# Side-chain replacements in a minibinder against an Aquimarina adhesin head domain

The target is a putative auto-transporter adhesin head GIN domain-containing protein from Aquimarina.

Target sequence: MKKLIFLFMFLWVALGQAQEDVKTKNLDYFTEVKVFDKIKVTLVKSDKHKVIITGYKRYDVEIIQEGLILKIRMSLDNLWDKSNTEVLVHYEELRKIDANEGSTVEVKDILDRNKLDLRAQEGAVIQAKAETETVFVKAVTGGEVHLEGIAKEQEVVINSGGKYYGSEFETKKTQVKISAGGVAEVNAKDYVKANTNAGGTIRIYGDPKQKDTKKFLGGKIVEVN

Starting sequence of the 88-residue minibinder: MTYEEAAREVRRIKRKLQRALMAIGFSKEVAEEATEELEEIIEEAEDREELADGLEDFLGEDPENDEKYEGLMDYVEQIREIIERLRE

The predicted pose of the binder on its target:
């Protein structure tokens, strides 16, 4: 019996050590997150500001705060390994998400700040849900933004093959511009202004009452019913 | 101008337009995708009038006061001349 109890305690200690492969850091208040270096970040609404990093590269992830901005990147000469490392950020409210350099940002909760700014570039991906007054979306150089929810006003800027998937993001008024190829899916009830310059595809959902469309050097602006 | 003459000239302009787009910051892939529509127009039009209409639709409306595209306007104007010659 004592040998069996000792074996179970040893196993319990070993499991506890594996569960403690976690880096946690308390953060100052922030409303903006910038992510770099192919890092995958999950954002969770909370009454606390902290970051929880798990996995092999957890000590190579740099957390930098400058004013209201939280920056998340790899330390010099380190490479991200998303199969082995995860970053979880607790926030109270967010105004802006800026995903860069192949990073991925997933927001688990509904963003409900009156104004939101979502930017993805260099192959980065943002996935979010929002209930806001106004939203700005920018996708550049193969960046992708996926958004669901509702707003009154939306502005979308796509450059250099960026992609916006907002067919389930219901708005009253949307302005959308594609300037160098790419895709934008937008949903508007009252008004859409849609421009393509040098290619690209805009898909308009929501059967808006008024549409202003303009093409230059090709492109496609189509309504989806 | 014959359909075949216009098609040949538009394909020549397409290649120059692709290079001009890259010169103002577009990737090769994006520049090719943006101008691939010109080839589709040539292949799908049934006569000179449809070709002219397709080319005019491709050009669309010039961007207002956007100096970024100024280096492309020579090619836009060359296509406009082709449209006029197709329509007599």
């Amino acid at each position: 019996m004592k040998k069996l109890i000792f074996l179970f305690m040893f196993l319990w200690v070993a499991l506890g050590q594996a569960q403690e492969d976690v880096k946690t850091k308390n953060l100052d208040y922030f409303t903006e997150v910038k992510v770099f270096d192919k890092i995958k970040v999950t954002l969770v609404k909370s009454d606390k500001h902290k970051v929880i990093i798990t996995g092999y590269k957890r000590y190579d992830v740099e957390i930098i705060q400058e004013g209201l901005i939280l920056k998340i990147r790899m330390s010099l000469d380190n490479l991200w390994d998303k199969s082995n490392t995860e970053v979880l950020v607790h926030y109270e409210e967010l105004r802006k998400i800026d995903a860069n350099e192949g990073s991925t940002v997933e927001v688990k909760d509904i963003l409900d700040r009156n104004k939101l700014d979502l930017r993805a570039q260099e192959g980065a991906v943002i996935q979010a849900k929002a209930e806001t007054e106004t939203v700005f979306v920018k996708a550049v150089t193969g960046g992708e933004v996926h958004l669901e929810g509702i707003a009154k006003e939306q502005e979308v800027v796509i450059n250099s093959g960026g992609k916006y998937y907002g067919s389930e993001f219901e708005t009253k008024k949307t302005q959308v511009k594609i300037s160098a190829g790419g895709v934008a899916e937008v949903n508007a009830k009252d008004y859409v202004k849609a421009n393509t310059n040098a290619g690209g595809t805009i898909r308009i959902y929501g059967d808006p009452k008024q549409k202003d469309t303009k093409k230059f050097l090709g492109g496609k602006i189509v309504e989806v019913n | 101008m014959t359909y075949e003459e216009a098609a040949r000239e538009v394909r020549r302009i397409k290649r120059k337009l692709q290079r001009a787009l890259m010169a103002i910051g577009f990737s090769k892939e994006v520049a090719e995708e943006a101008t691939e529509e010109l080839e589709e127009i040539i292949e799908e039009a049934e006569d000179r009038e449809e070709l002219a209409d397709g080319l005019e639709d491709f050009l669309g409306e010039d961007p207002e006061n956007d100096e970024k595209y100024e280096g492309l306007m020579d090619y836009v104007e060359q296509i406009r001349e082709i449209i006029e010659r197709l329509r007599e």

All structures and outcomes described here are computed predictions, and none is an experimental measurement.

## The end of helix 3 and neighbouring contacts

The first step, G60→I, ranks far worse than the reference, meaning the best design so far and here the starting one. Binder G60 lies in the loop after helix 3 and only grazes target K215. With isoleucine there, the complex has no reliable modelled arrangement. The flanking binder residues, L59 and E61, hydrogen-bond backbone to backbone with target L217 and K215, and a branched side chain may obstruct this close approach.

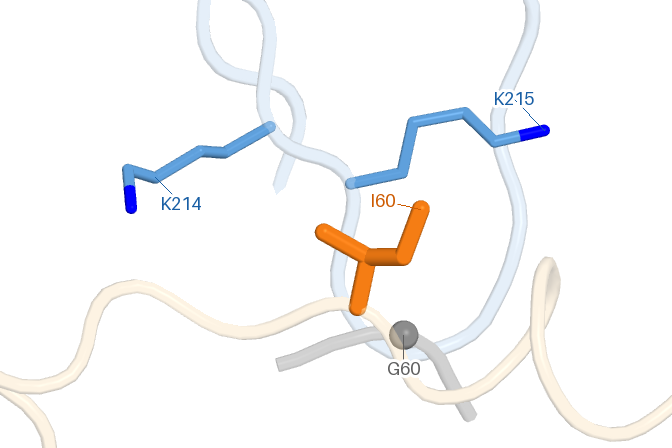
G60→I near target K214 and K215, with the old side chain in gray, the new one in orange and target residues in blue. Each close-up shows one of several predicted models, with close polar atoms joined by dashes; the description keeps to bonds found in a majority of the models.

F26→M/L59→F is predicted to diminish binding, so the starting design remains the reference. At binder loop position 26, methionine rests against target A180 and A198, as phenylalanine does. At position 59, in helix 3, the new ring lies against target L217, but the backbone hydrogen bond that leucine makes to that residue disappears. This exchange may be the cost, although the step does not separate the two replacements.

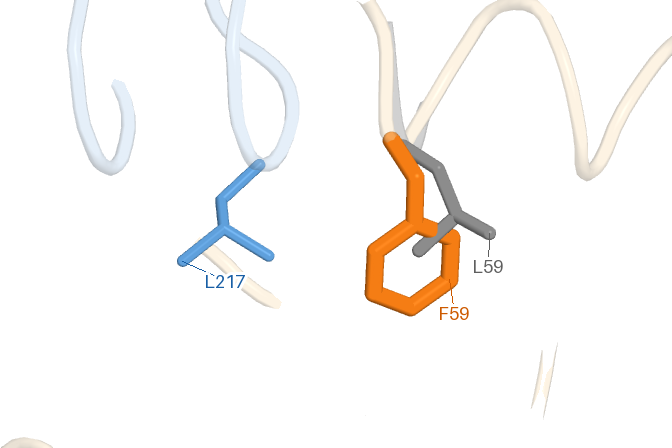
L59→F beside target L217.

With A34→V/K68→R, the modelled interaction gets stronger, and the pair enters the reference. In binder helix 2, A34 touches target A198, whereas valine also reaches L217, plausibly filling a small hydrophobic space between them. In the binder loop, K68 only brushes target S179, and arginine sits near the like charge of target K177, which is no obvious advantage. The valine offers the readier explanation, but neither replacement is tested alone.

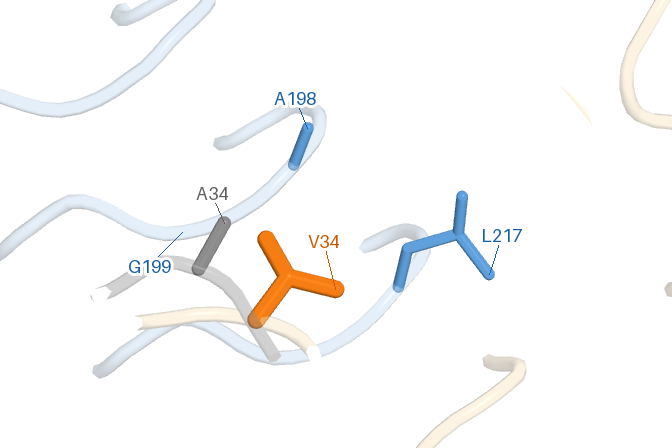
A34→V among target A198, G199 and L217.

G60→A ranks worse and is not kept. Alanine forms a backbone hydrogen bond with target K215, and binder E33, E37 and D57 gain packing against target G199, G219 and K215, respectively. However, binder L59 loses its backbone bond to L217, Y69 leaves target N197, and R68 moves away from K177. Even a methyl group thus rearranges the interface. Together with the isoleucine result, this suggests that the loop needs the small size or backbone freedom of glycine.

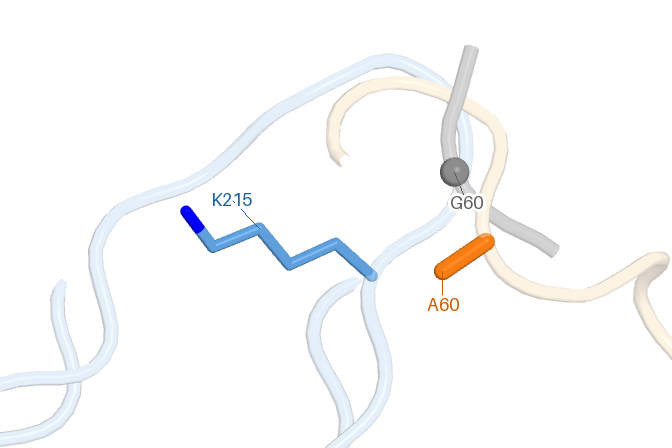
G60→A next to target K215.

## The surface around target A180 and A198

The replacement F26→I is predicted to boost binding and is carried forward. Phenylalanine at this binder loop position spans target A180 and A198, while isoleucine contacts only A180, so the improvement does not come from a wider reach. A compact, branched hydrophobic group may simply sit more comfortably than a ring against this alanine-bearing target loop.

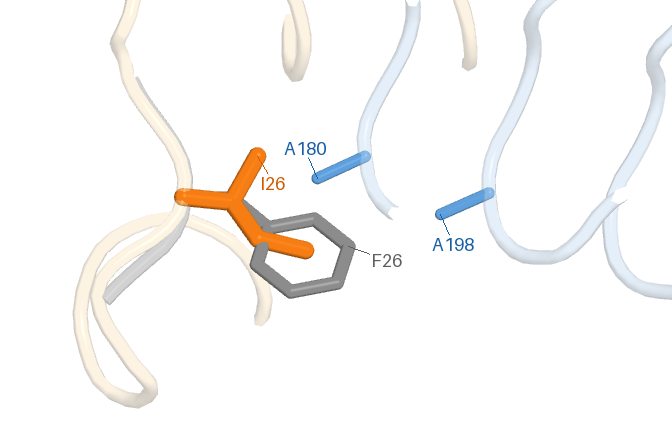
F26→I facing target A180 and A198.

G71→Q leaves the ranking essentially unchanged, and the reference keeps its glycine. Neither residue at this position in binder helix 4 makes a lasting contact with the target. Nearby, binder Y69 gains a hydrogen bond to target S179 and packing against A198, but these additions bring no clear predicted benefit.

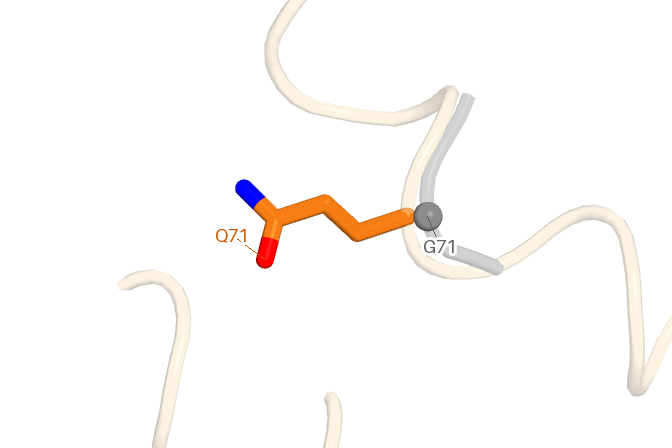
G71→Q, with no target residue near enough to be drawn.

Under E33→Q/L59→F, the modelled interaction gets much weaker, and both replacements are dropped. In the reference, binder E33 in helix 2 lightly touches target G200, and L59 makes its backbone bond to target L217. The variant cannot be placed on the target with confidence, so its contacts cannot be read. Both designs containing F59 rank below their references, which casts suspicion on the ring, though removing the charge at position 33 could also contribute.

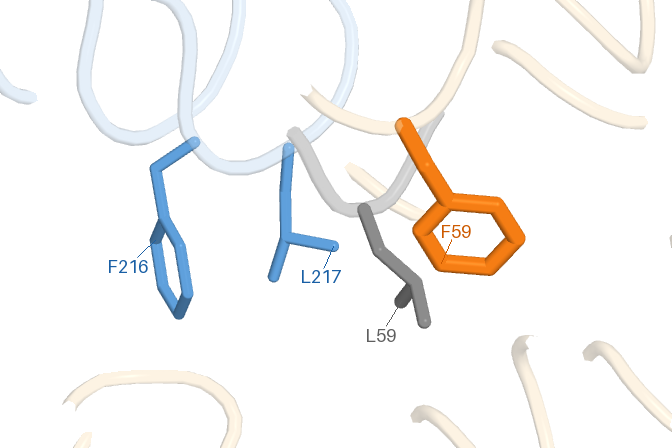
L59→F near target F216 and L217.

V30→I/D47→S ranks about level with the reference and is not adopted. In binder helix 2, V30 lies against target A180 and G181, whereas the longer isoleucine contacts S160 and A180. Binder loop position 47 has no persistent target contact as either aspartate or serine. A salt bridge also appears between binder E64 and target K214. Position 30 seems to accommodate either branched hydrophobic residue, with no evident gain from the extra carbon.

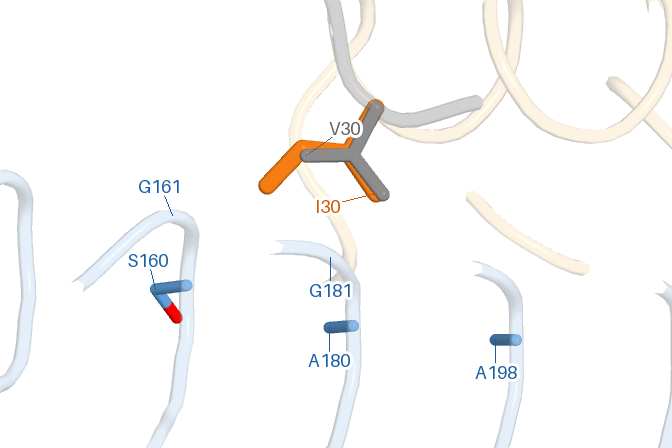
V30→I amid target S160, G161, A180, G181 and A198.

## Target F216 and the glycine-rich loops

M73→I makes no appreciable difference to predicted binding, and methionine stays. M73, in binder helix 4, rests on the ring of target F216, while isoleucine has no steady contact with the target. This contact appears dispensable, perhaps because other binder residues, including P63 and Y69, also cover F216 in the reference.

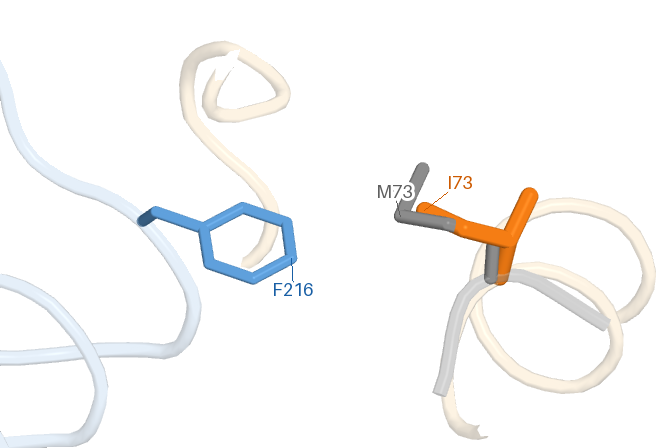
M73→I beside target F216.

The pair L21→N/E33→R is predicted to diminish binding sharply and is discarded. Binder L21, in helix 1, has no stable target contact, and E33 only skims target G200. No dependable arrangement emerges for the variant. Asparagine may disturb the binder's own hydrophobic packing, or the long, positive arginine may be ill suited to the glycine-rich target loop. Both replacements of E33 accompany large losses, but each comes with a second change, so the role of the glutamate remains uncertain.

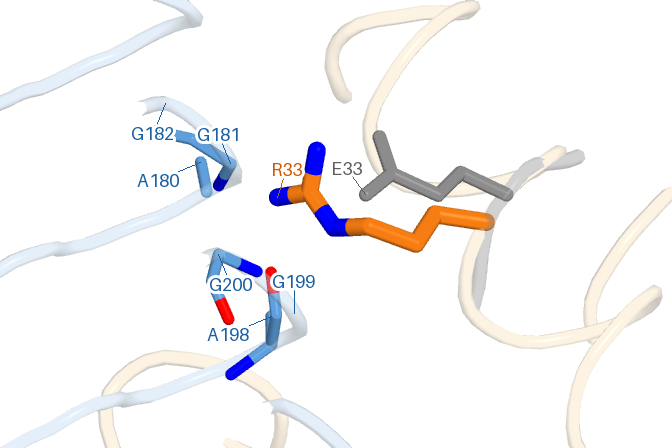
E33→R, with the variant overlaid on the earlier design's pose, near target A180, G181, G182, A198, G199 and G200.

V34→F ranks far worse, and valine is retained. The binder's phenylalanine keeps the contacts with target A198 and L217 and extends to G199 and G218. At the same time, binder V30, one helical turn away, loses its hold on target A180 and G181. The ring probably exceeds the available space and displaces helix 2, so that a local gain in contact costs the neighbouring patch.

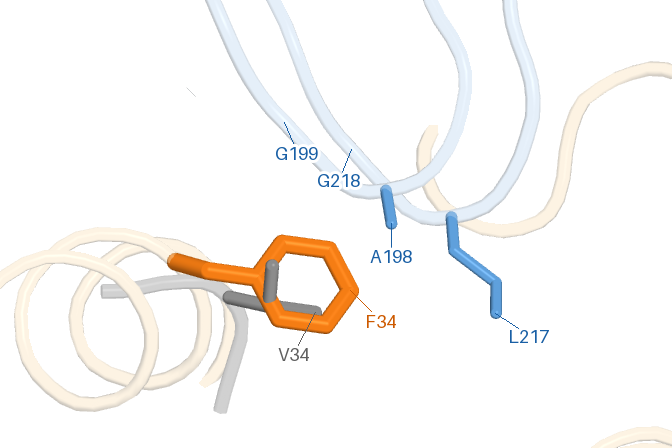
V34→F against target A198, G199, L217 and G218.

The modelled interaction also gets much weaker with P63→F/Y69→S, which is set aside. Both positions lie in the binder loop before helix 4. P63 packs against target F216, and phenylalanine there touches both K214 and F216. Y69 covers target N197 and F216, whereas serine scarcely reaches F216. The loss could reflect the missing tyrosine ring, the removal of a proline that constrains the loop, or both.

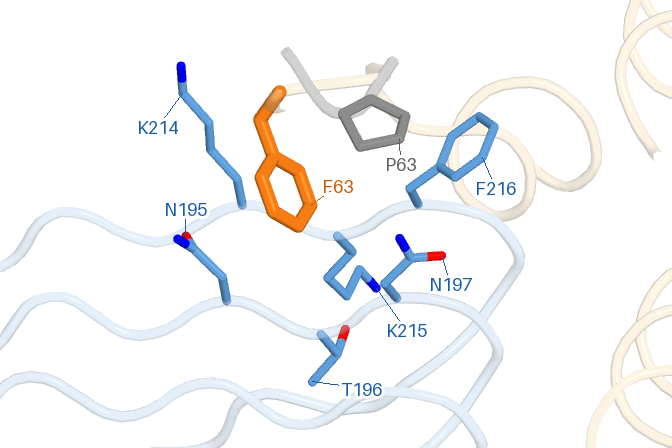
P63→F near target N195, T196, N197, K214, K215 and F216.

Y69→E ranks about the same as the reference, which is left as it is. Glutamate gives up the binder tyrosine's packing on target N197 and F216 and finds no lasting contact in its place. The ring therefore seems less important than its contacts suggest. This shifts suspicion for the preceding loss toward P63→F, although serine and glutamate need not behave alike at position 69.

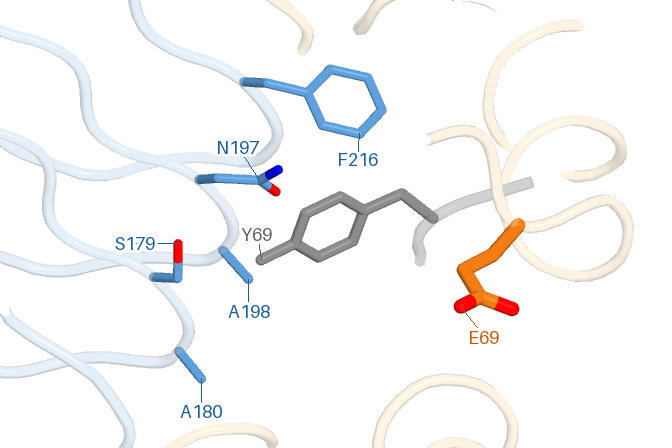
Y69→E near target S179, A180, N197, A198 and F216.

## The contacts at target L217 and A180

L59→V/L72→V is predicted to boost binding, and this design becomes the reference. Binder V59 preserves the backbone hydrogen bond to target L217, and position 72, in helix 4, touches L217 only lightly with either side chain. The new contacts arise in the intervening binder loop: P63 packs on target N197, E64 forms a salt bridge with K214, and R68 hydrogen-bonds to S179. The smaller side chains may let this loop settle against the target, but their separate contributions are unknown.

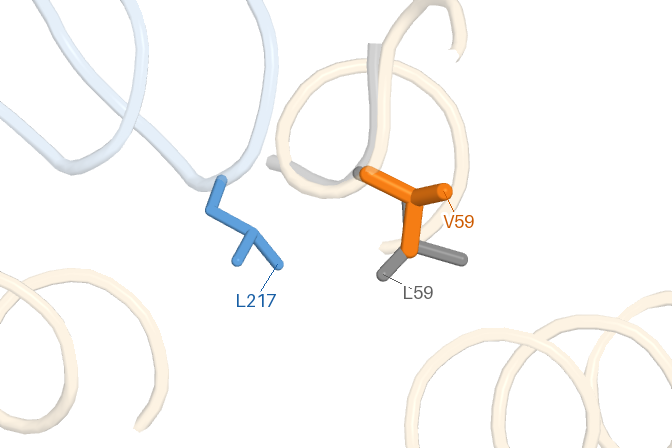
L59→V next to target L217.

With I26→T, the modelled interaction gets weaker, and isoleucine is kept. Binder I26 packs against target A180, which threonine hardly reaches. Hydrogen bonds present in the reference also vanish, from binder E33 to the backbone of target G200, from R68 to N159 and from Y69 to S179, while R68 comes close to the like-charged K177. Threonine is branched like isoleucine but smaller and polar, so branching alone appears insufficient without enough hydrophobic surface.

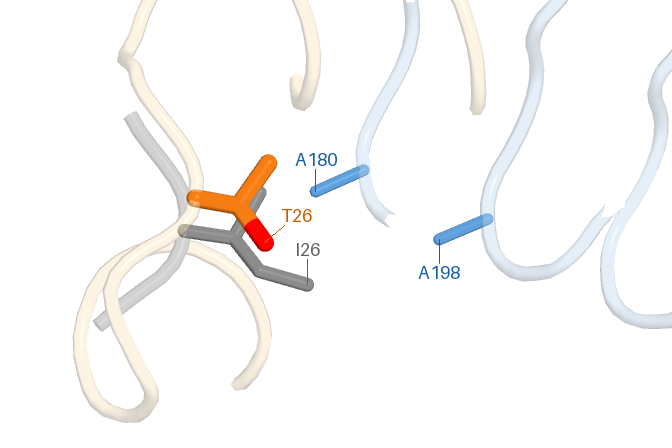
I26→T facing target A180 and A198.

## The interface as a whole

The best design overall carries F26→I/A34→V/L59→V/K68→R/L72→V. It ranks far better than the starting design, and its interface is predicted with confidence.

Final sequence: MTYEEAAREVRRIKRKLQRALMAIGISKEVAEEVTEELEEIIEEAEDREELADGLEDFVGEDPENDERYEGVMDYVEQIREIIERLRE

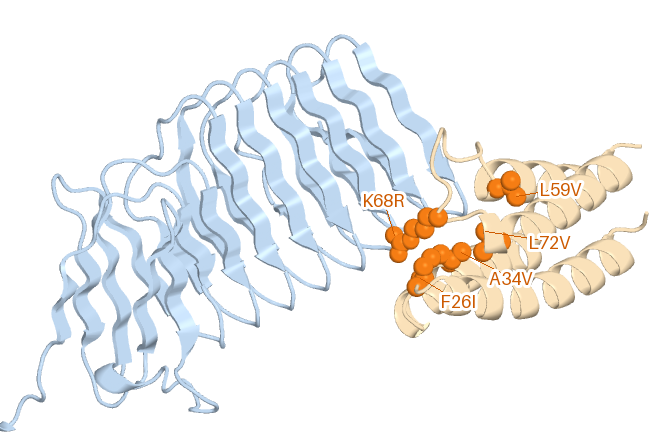
The final complex, with the target in pale blue, the binder in pale orange and the side chains that differ from the start as orange spheres.

The predictions favor a binder that brings its backbone close to the target segment from K215 to G218. Binder F58, V59 and E61 supply backbone hydrogen bonds there, and F58 also packs on target L217 and G218. Position 60 is best left as glycine. Position 59 suits valine or leucine, and both designs with phenylalanine there rank lower.

Against target A180, G181, A198 and L217, the predictions favor medium-sized, branched hydrophobic side chains: isoleucine at binder position 26, valine or isoleucine at 30, and valine at 34. A ring at 34 and a small polar residue at 26 are to be avoided. Around target F216, retaining binder P63 is the cautious choice, whereas Y69 and M73 can each give up their contact with little predicted effect.

Polar contacts complete the modelled site. Binder E33 and E37 hydrogen-bond to the backbone of target G200 and G219, while D57, E64 and D66 pair with target K215, K214 and K177, respectively. Binder R68 hydrogen-bonds to target N159 and S179. None of these polar residues is tested in isolation, so the case for keeping them is less direct. Overall, the predictions favor a close fit with compact hydrophobic groups and acidic partners for the target's lysines, and they disfavor added bulk that disturbs neighbouring contacts.